# Designing an antibody Fv against an Acholeplasmataceae phosphoesterase

A tyrosine on a loop of this Acholeplasmataceae phosphoesterase sits where the starting antibody's two chains meet, touched by both. All structures and binding outcomes here come from computer prediction, not laboratory measurement.

Target sequence: MKILITGDIHGKLDLLEQVIEKHPDIDYHLNTGDLSISIKDISQNDIIAVKGNADIYVTLPESRILNIDNEVIYLTHGHIENVKYGLNKLREKAKLQKATICIFGHTHKPLIELYDDILYLNPGSLKEAQHLIHIL

Starting Fv: VH: QVQLQQPGAELVKPGASVRLSCKASGYTFTSYHMYWVRQRPGQGLQSIGGISPDEGITNFNERFKTKATLTVDKSSSIAYLQLNSLTSEDSAVYYCTRNPPPEQGGVFAYWGQGTLVTVSA VL: DIQMTQTTSSLSASLGDRVTISCRASQDIQQYLNWYQQKPDGTVKLLIYYANQLASGVSSRFSGSGSGTDYSLTIKNLEQEDIATYFCQQLYDIPVTFGGGTKLEIK

Predicted complex (target, then binder):
């Protein structure tokens, strides 16, 4: 099971499409928000996304609980959890949701960290050519 | 209860600028987006753009990218639309509007009463 | 840009009537279609979102339907307070766009 993780795209649709084209064998594309692209573009690229603070015209959920393989994935942008000021609220929410993986964005800083048996993933910013491929 | 207060009218001269205000109350200002929509006389509604008050992030309809500037004053819970280089084509009612709570869909859920801008020589 | 067309610009009906207002998109908008009511005093209110979902506090006399490019708003048991202009609006692509409006008058 191969998962593409992107975030903080900020309207760079051409870069997003280039990354998607480089990974034709992925099973899921998860996005942490701040896409600043239309619902049309999200749908046509089969992106499973959450709403970031810069997503002004989207009707996406603020967070998602995804059951993929045997993992429980908590997907959020991170602005509601105030992740720029520390991860305490994010960790509390991930535990409450019984997540095994927590995927977040907003900081524009890539992260891969196992903490208290939960894997925390931040793809960084796509506009800085950062993304993650996660294999289950 | 969500309220968006706008002044009723503004009279301005061609070539001038105007800054329209939208005073928000009844909710946490930084938790929701603010949008601006205009209606020229006898015409439909047209989206101008929106702003995320927390970080000041904006998205504009391309037609307004140079005409309009969106800002906020977080301490006063006021959103601003500045219109530059006004012409008679900018005469319209300008509405501010806020997005719905997360459990509801849509985009323009709560509306101000609108400000009538008249550009007259 | 996605063009939204309301071919009927004005409509007259009697109290108690059932009226239907039509809206057409220039491409499939996958039910990302909202309806608004603008009263004569300029007050605007969201009625319907996602083609057929009633917004909070809106009377069940209003309903929406449609898919693809063709959508409609239905008002049953027409009341005096329903005198307004009704706008559709797509949320599928940026920029979001509105129809030209349908003005409803009561005979």
């Amino acid at each position: 099971m191969k998962i593409l993780i992107t975030g903080d795209i900020h309207g760079k649709l051409d870069l997003l499409e280039q990354v998607i084209e480089k990974h034709p064998d992925i099973d899921y594309h998860l996005n942490t928000g701040d896409l600043s692209i239309s619902i049309k573009d999200i749908s046509q690229n089969d992106i499973i996304a959450v709403k970031g603070n810069a997503d002004i015209y989207v009707t996406l959920p603020e967070s998602r609980i995804l059951n993929i393989d045997n993992e429980v994935i908590y997907l959020t942008h991170g602005h509601i959890e105030n992740v720029k000021y520390g991860l305490n609220k994010l960790r509390e929410k991930a535990k409450l949701q019984k997540a095994t993986i927590c995927i977040f964005g907003h900081t524009h800083k890539p992260l891969i960290e196992l903490y208290d048996d939960i894997l925390y993933l931040n793809p960084g910013s796509l506009k800085e050519a950062q993304h993650l491929i996660h294999i289950l | 209860q969500v309220q968006l207060q706008q002044p009723g009218a503004e009279l301005v001269k061609p070539g001038a600028s105007v800054r329209l205000s939208c005073k928000a109350s009844g909710y946490t200002f930084t938790s929701y987006h603010m949008y601006w929509v205009r209606q020229r006389p006898g015409q439909g509604l047209q989206s101008i753009g929106g702003i995320s008050p927390d970080e000041g992030i904006t998205n504009f309809n391309e037609r307004f990218k140079t005409k309009a500037t969106l800002t906020v004053d977080k301490s006063s819970s006021i959103a601003y639309l500045q219109l530059n280089s006004l012409t008679s084509e900018d005469s319209a009612v300008y509405y501010c509007t806020r997005n719905p709570p997360p459990e509801q869909g849509g985009v323009f859920a709560y509306w101000g009463q609108g400000t009538l801008v008249t550009v007259s020589a | 840009d996605i063009q939204m067309t309301q071919t009927t610009s004005s409509l007259s009906a009697s109290l108690g009537d059932r009226v239907t207002i039509s809206c057409r998109a220039s491409q499939d908008i996958q039910q990302y279609l909202n309806w608004y009511q603008q009263k004569p005093d300029g007050t605007v209110k969201l009625l319907i979102y996602y083609a057929n979902q009633l917004a909070s506090g809106v009377s069940s006399r209003f309903s929406g339907s449609g898919s693809g490019t063709d959508y409609s708003l239905t008002i049953k048991n027409l009341e005096q307070e329903d005198i307004a202009t009704y706008f559709c609006q797509q949320l599928y692509d940026i920029p979001v766009t509105f129809g030209g409006g349908t003005k409803l008058e009561i005979k």

Antibody residues carry H: for the heavy chain or L: for the light chain, numbered sequentially along each. Target residues have no prefix.

That tyrosine, Tyr57, and its neighbours Asn53, Ala54 and Ile56 face mostly the heavy chain, while Ile37 through Lys40 face the light chain. Each variant is built on and compared with the parent sequence, meaning the best design so far.

## 1. H:Ala109→Gly/L:Leu91→Tyr/L:Ile94→Leu

H:Ala109 in CDR-H3 has no stable target contact. In CDR-L3, L:Leu91 grazes Ile39, Tyr57 and Thr59, and L:Ile94 rests against Ile37 and Ser38. What happens with glycine, tyrosine and leucine, respectively?

Prediction: The variant ranks higher and becomes the parent sequence. L:Tyr91 packs against Ile39, L:Leu94 touches Ser38 and Tyr57, and the H:Gly49 backbone gains a hydrogen bond to Tyr57. A closer fit around Tyr57 may explain the gain, though no single swap can be credited.

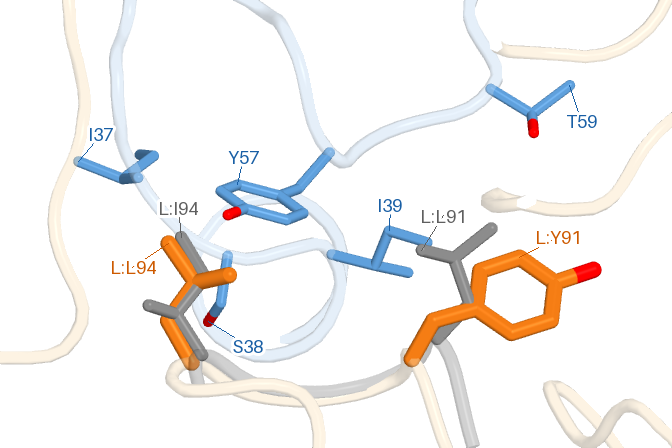
L:Ile94→Leu/L:Leu91→Tyr, with old side chains gray, new ones orange, and target residues Ile37, Ser38, Ile39, Tyr57 and Thr59 blue. In every panel, a dashed line is a polar contact in that particular model; only those that persist from model to model count as bonds in the text.

## 2. H:Ile57→Thr

H:Ile57 in CDR-H2 lies against Ala54. How does a smaller, more polar threonine fare?

Prediction: It is predicted to bind worse, so isoleucine stays. Threonine still reaches Ala54, but the hydrogen bond from H:Gly49 to Tyr57 disappears. Alanine's methyl group probably suits a wholly nonpolar partner.

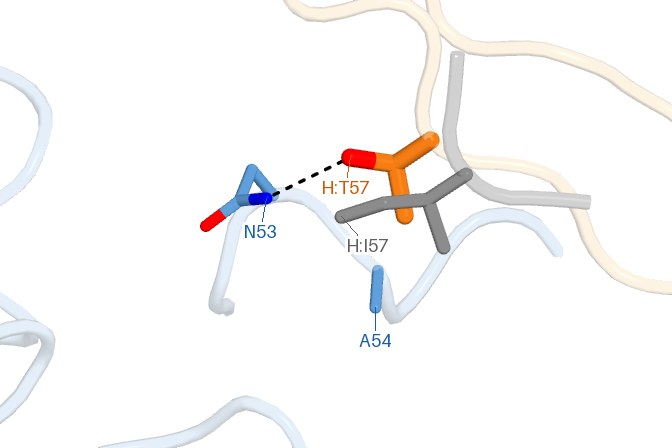
H:Ile57→Thr beside Asn53 and Ala54.

## 3. H:Gly106→Ser/H:Val107→Tyr/L:Leu94→Val

In CDR-H3, H:Gly106 brushes Thr59 and H:Val107 contacts Tyr57, while L:Leu94 meets Ser38 and Tyr57. What if the first two grow and the third shrinks?

Prediction: This combination ranks far lower and is dropped. H:Ser106 and L:Val94 keep their predecessors' contacts, and H:Tyr107 adds hydrogen bonds to the backbone of Tyr57 and Val58. However, H:Phe108 loses its packing against Tyr57. The bulky tyrosine may displace it, although the other swaps could contribute.

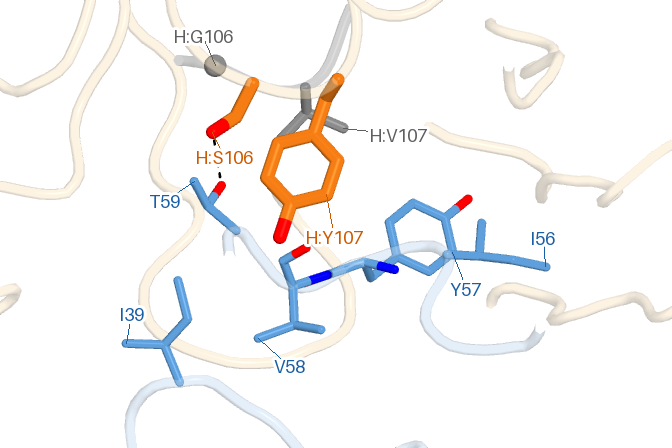
H:Val107→Tyr/H:Gly106→Ser with Ile56, Tyr57, Val58 and Thr59.

## 4. H:Pro101→Thr

H:Pro101 in CDR-H3 makes no lasting contact with the target. What does threonine do there?

Prediction: The swap is predicted to strengthen binding and joins the parent sequence. Threonine has no lasting contact either, but the H:Pro102 backbone now hydrogen-bonds to Lys51, H:Glu103 packs against Leu60, and H:Ser52 meets Ile56. Removing proline's backbone constraint plausibly lets the loop settle against the target.

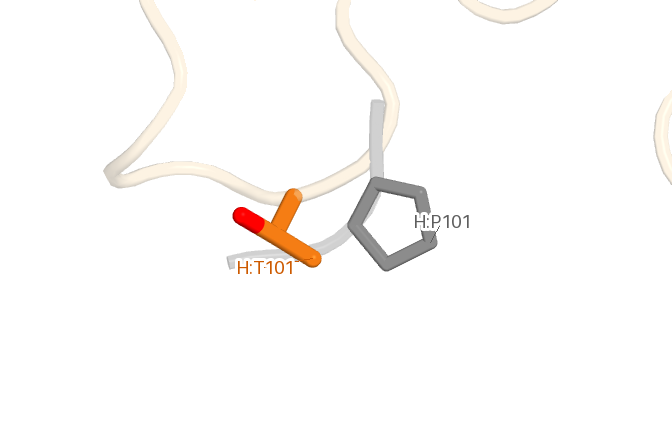
H:Pro101→Thr, with no target residue near enough to draw.

## 5. L:Tyr92→Gln

L:Tyr92 in CDR-L3 lies against Ile39 and Lys40, with backbone-to-backbone hydrogen bonds to both. What follows from trading its ring for glutamine's amide?

Prediction: The rank barely moves, and tyrosine is kept. Glutamine preserves the packing and the backbone bond to Lys40, but the Ile39 bond goes, as does L:Gln27's bond to Lys40. The ring appears dispensable.

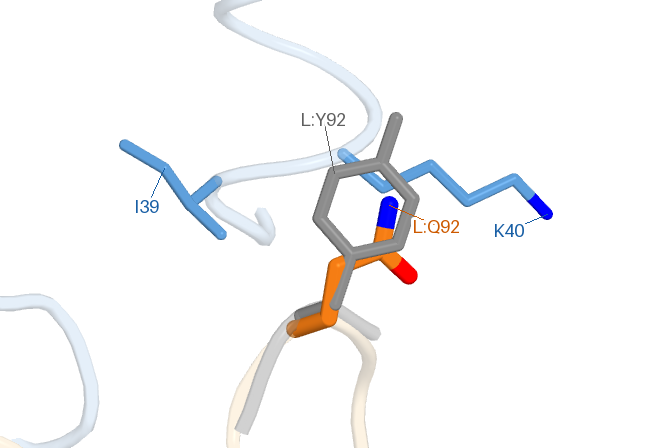
L:Tyr92→Gln next to Ile39 and Lys40.

## 6. H:Gly50→Gln/H:Asn59→Gln/H:Val107→Leu

In CDR-H2, H:Gly50 hydrogen-bonds to Tyr57 through its backbone, and H:Asn59 leans on the same residue. H:Val107 now only skims Thr59. How do larger side chains at all three compare?

Prediction: The variant is predicted to bind far worse and is set aside. H:Gln50 touches Ile56 and Tyr57 and hydrogen-bonds to the latter, while the other two positions keep their contacts. H:Gly49 loses its bond to Tyr57. A side chain replacing glycine may crowd Tyr57, but that swap is not tested alone.

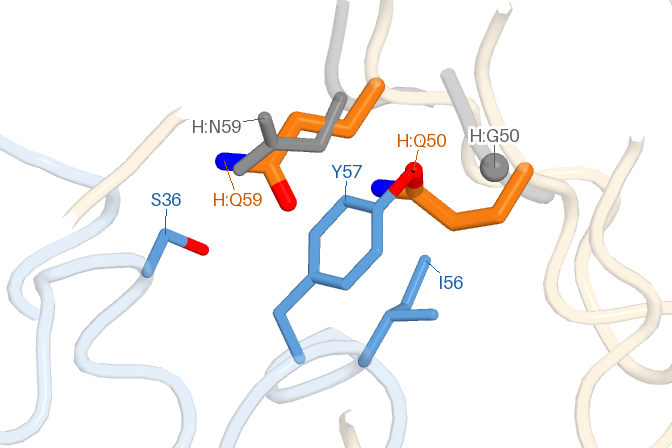
H:Gly50→Gln/H:Asn59→Gln with Ser36, Ile56 and Tyr57.

## 7. L:Asp93→Glu

L:Asp93 in CDR-L3 hydrogen-bonds to Ser38 and packs against Lys40 in a salt bridge, close to the like-charged Asp41. What does a longer acid change?

Prediction: Predicted binding is about level, so aspartate remains. Glutamate keeps the salt bridge and avoids Asp41, but the Ser38 bond and L:Tyr92's backbone bond to Ile39 are lost. These effects may cancel.

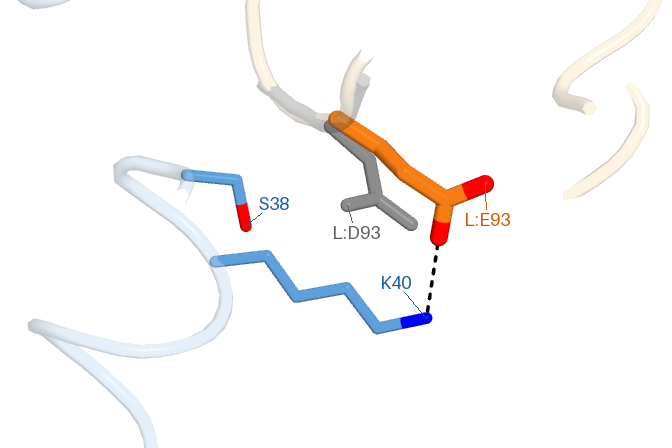
L:Asp93→Glu alongside Ser38 and Lys40.

## 8. H:Tyr35→Trp/H:Gly50→Asp/L:Leu94→Lys

H:Tyr35 in CDR-H1 packs against Ile56 and Tyr57 and hydrogen-bonds to the Ile56 backbone. H:Gly50 bonds to Tyr57, and L:Leu94 touches Ser38 and Tyr57. What comes of a larger ring and two charges?

Prediction: The design ranks much lower and is discarded. It cannot be placed reliably on the target, so its contacts are unknown. Extra bulk and buried charge around Tyr57 are plausible causes.

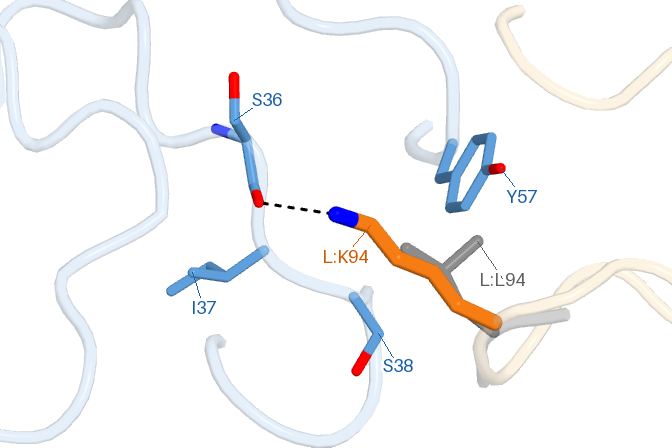
L:Leu94→Lys with Ser36, Ile37, Ser38 and Tyr57.

## 9. H:Glu55→Arg

H:Glu55 in CDR-H2 hydrogen-bonds to Asn53 and forms a salt bridge with Lys84. What if its charge is reversed?

Prediction: The variant roughly ties with the parent sequence, which stands. Arginine keeps the Asn53 bond and pairs with Asp34 instead, while L:Tyr91 closes on Ile39. With both charges nearby on the target, one salt bridge apparently substitutes for another.

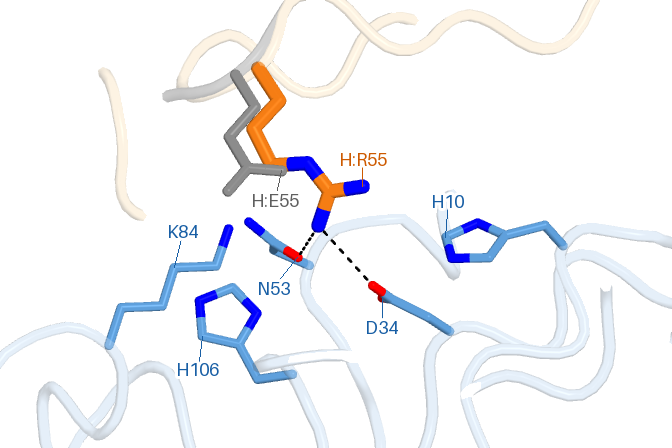
H:Glu55→Arg among His10, Asp34, Asn53, Lys84 and His106.

## 10. L:Tyr91→Phe

In the current parent sequence, L:Tyr91 only grazes Ile39, Tyr57 and Thr59. Does removing its hydroxyl matter?

Prediction: Binding is predicted to stay much the same, and the swap is not kept. Phenylalanine makes the same glancing contacts, suggesting that the hydroxyl contributes little.

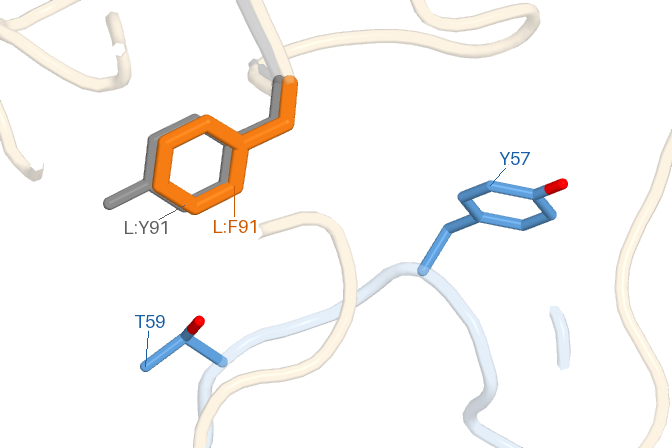
L:Tyr91→Phe near Tyr57 and Thr59.

## 11. H:Glu55→Asp/H:Ile57→Val/H:Pro102→Glu

H:Glu55 engages Asn53 and Lys84, H:Ile57 touches Ala54, and the H:Pro102 backbone bonds to Lys51. How do two shorter CDR-H2 side chains and a new CDR-H3 acid fare?

Prediction: They rank about even with the parent sequence and are not carried forward. H:Asp55 keeps Asn53 but loses Lys84, and H:Val57 still offers Ala54 a nonpolar partner. H:Glu102 gives up the Lys51 bond and lies against the like-charged Glu62. New packing, including L:Tyr91 against Ile39, may offset these costs.

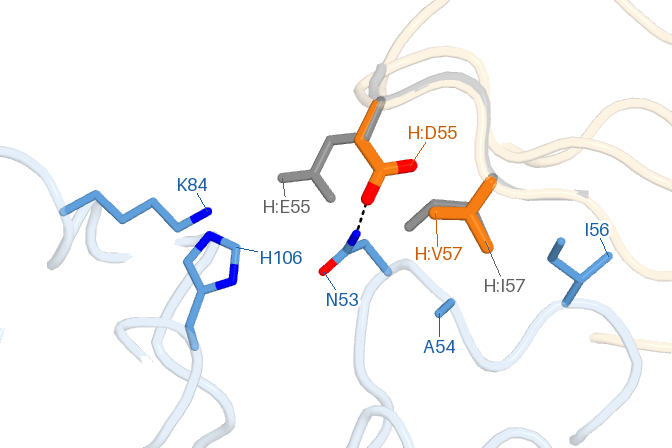
H:Glu55→Asp/H:Ile57→Val with Asn53, Ala54, Ile56 and Lys84.

## 12. L:Tyr92→His

L:Tyr92 holds Ile39 and Lys40 through packing and backbone hydrogen bonds. How does histidine's smaller ring compare?

Prediction: No clear difference emerges, so tyrosine stays. Like glutamine, histidine retains the packing and the Lys40 backbone bond, while the Ile39 bond and L:Gln27's bond to Lys40 lapse. Neither lost bond seems essential.

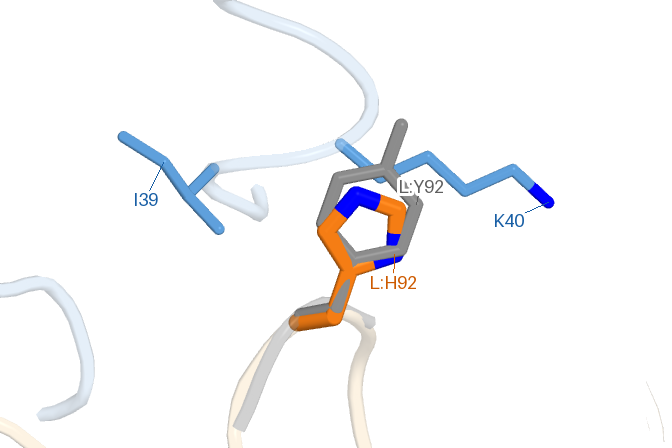
L:Tyr92→His beside Ile39 and Lys40.

## 13. H:Asn59→Ile

H:Asn59 rests against Tyr57. What does a branched hydrocarbon do in place of its amide?

Prediction: The rank is essentially unchanged, and asparagine remains. Isoleucine reaches Ser36 and Ile56 as well as Tyr57. The contacts do not explain why this broader packing brings no gain.

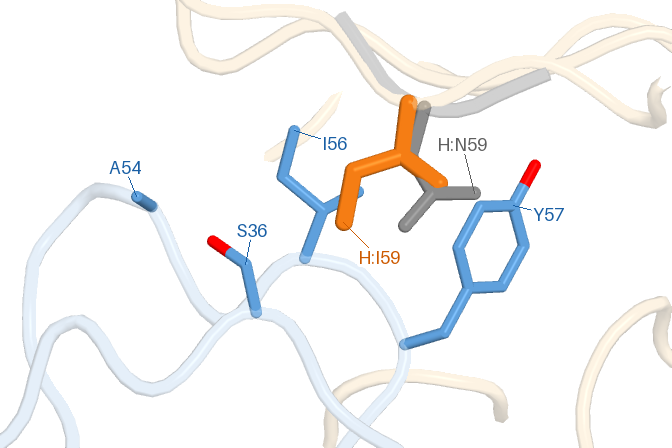
H:Asn59→Ile with Ser36, Ala54, Ile56 and Tyr57.

## 14. L:Tyr32→Phe

L:Tyr32 in CDR-L1 sits against Ile39. What happens without its hydroxyl?

Prediction: The variant is predicted to bind about equally well and is not adopted. Phenylalanine still meets Ile39, and L:Tyr91 packs there too. The ring probably supplies what this nonpolar contact needs.

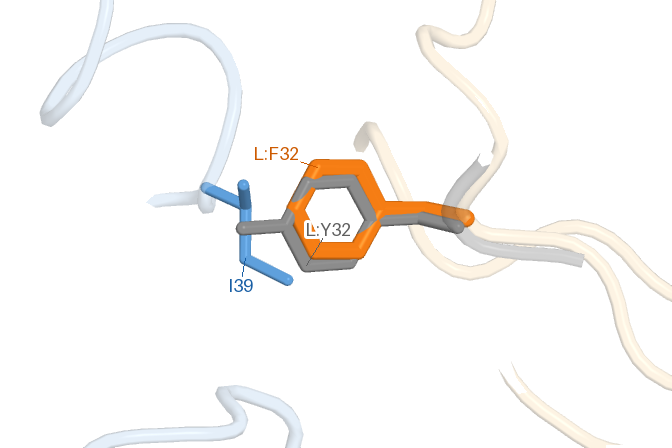
L:Tyr32→Phe next to Ile39.

## 15. L:Tyr91→Thr

L:Tyr91 lightly touches Ile39, Tyr57 and Thr59. What if a small threonine replaces the whole ring?

Prediction: It ranks about the same, leaving the parent sequence in place. Threonine brushes Ile39 and Tyr57. In CDR-H3, H:Gly106 gains a backbone-to-backbone bond with Ile56 as H:Gly105 loses one with Thr59, possibly an even trade. An aromatic residue seems unnecessary here.

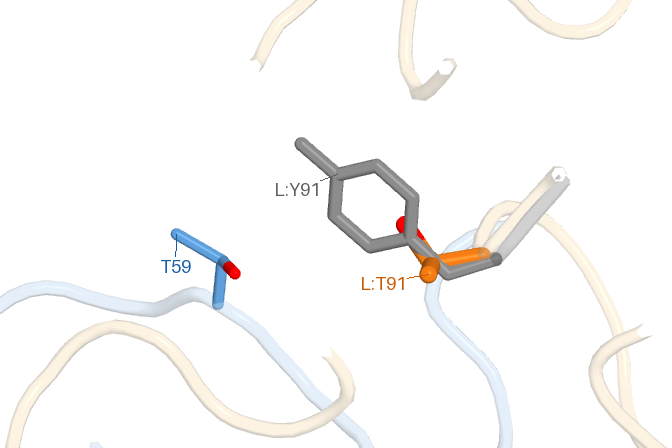
L:Tyr91→Thr near Thr59.

## Which design ranks highest?

Variant 4 does, carrying H:Pro101→Thr/H:Ala109→Gly/L:Leu91→Tyr/L:Ile94→Leu. It is predicted to bind far better than the starting Fv, and its interface is modelled with confidence.

Final Fv: VH: QVQLQQPGAELVKPGASVRLSCKASGYTFTSYHMYWVRQRPGQGLQSIGGISPDEGITNFNERFKTKATLTVDKSSSIAYLQLNSLTSEDSAVYYCTRNPTPEQGGVFGYWGQGTLVTVSA VL: DIQMTQTTSSLSASLGDRVTISCRASQDIQQYLNWYQQKPDGTVKLLIYYANQLASGVSSRFSGSGSGTDYSLTIKNLEQEDIATYFCQQYYDLPVTFGGGTKLEIK

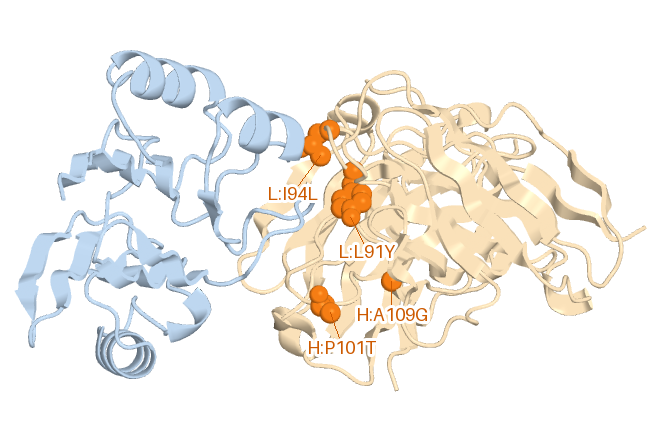
The final complex, with the target pale blue, the binder pale orange and side chains that differ from the start as orange spheres.

## What does this target want from a binder?

The predictions favor a close-fitting, uncharged pocket for Tyr57. H:Tyr35, H:Asn59, H:Phe108, L:Leu94 and L:Val96 provide its largely aromatic and aliphatic lining, while H:Ser47 and the backbones of H:Gly49 and H:Gly50 offer hydrogen bonds. Beside it, Ala54 is best matched by a nonpolar residue such as H:Ile57.

In CDR-H3, they favor H:Thr101 over proline, probably for its effect on loop shape. The backbones of H:Pro102, H:Glu103 and H:Gly105 bond to Lys51 and to Val58 through Leu60.

The light chain covers Ser38 through Lys40 with the ring of L:Tyr32, the packing and backbone of L:Tyr92, and the charge of L:Asp93, which glutamate can also supply. L:Tyr91 and L:Tyr92 tolerate quite different side chains, and H:Glu55 tolerates charge reversal, all without predicted gain.

The predictions argue against combinations that add bulk or charge around Tyr57. Every steep drop involves replacing H:Gly50 or putting tyrosine in place of H:Val107, though always alongside other swaps. Even with new hydrogen bonds, such designs rank well below those that preserve the pocket.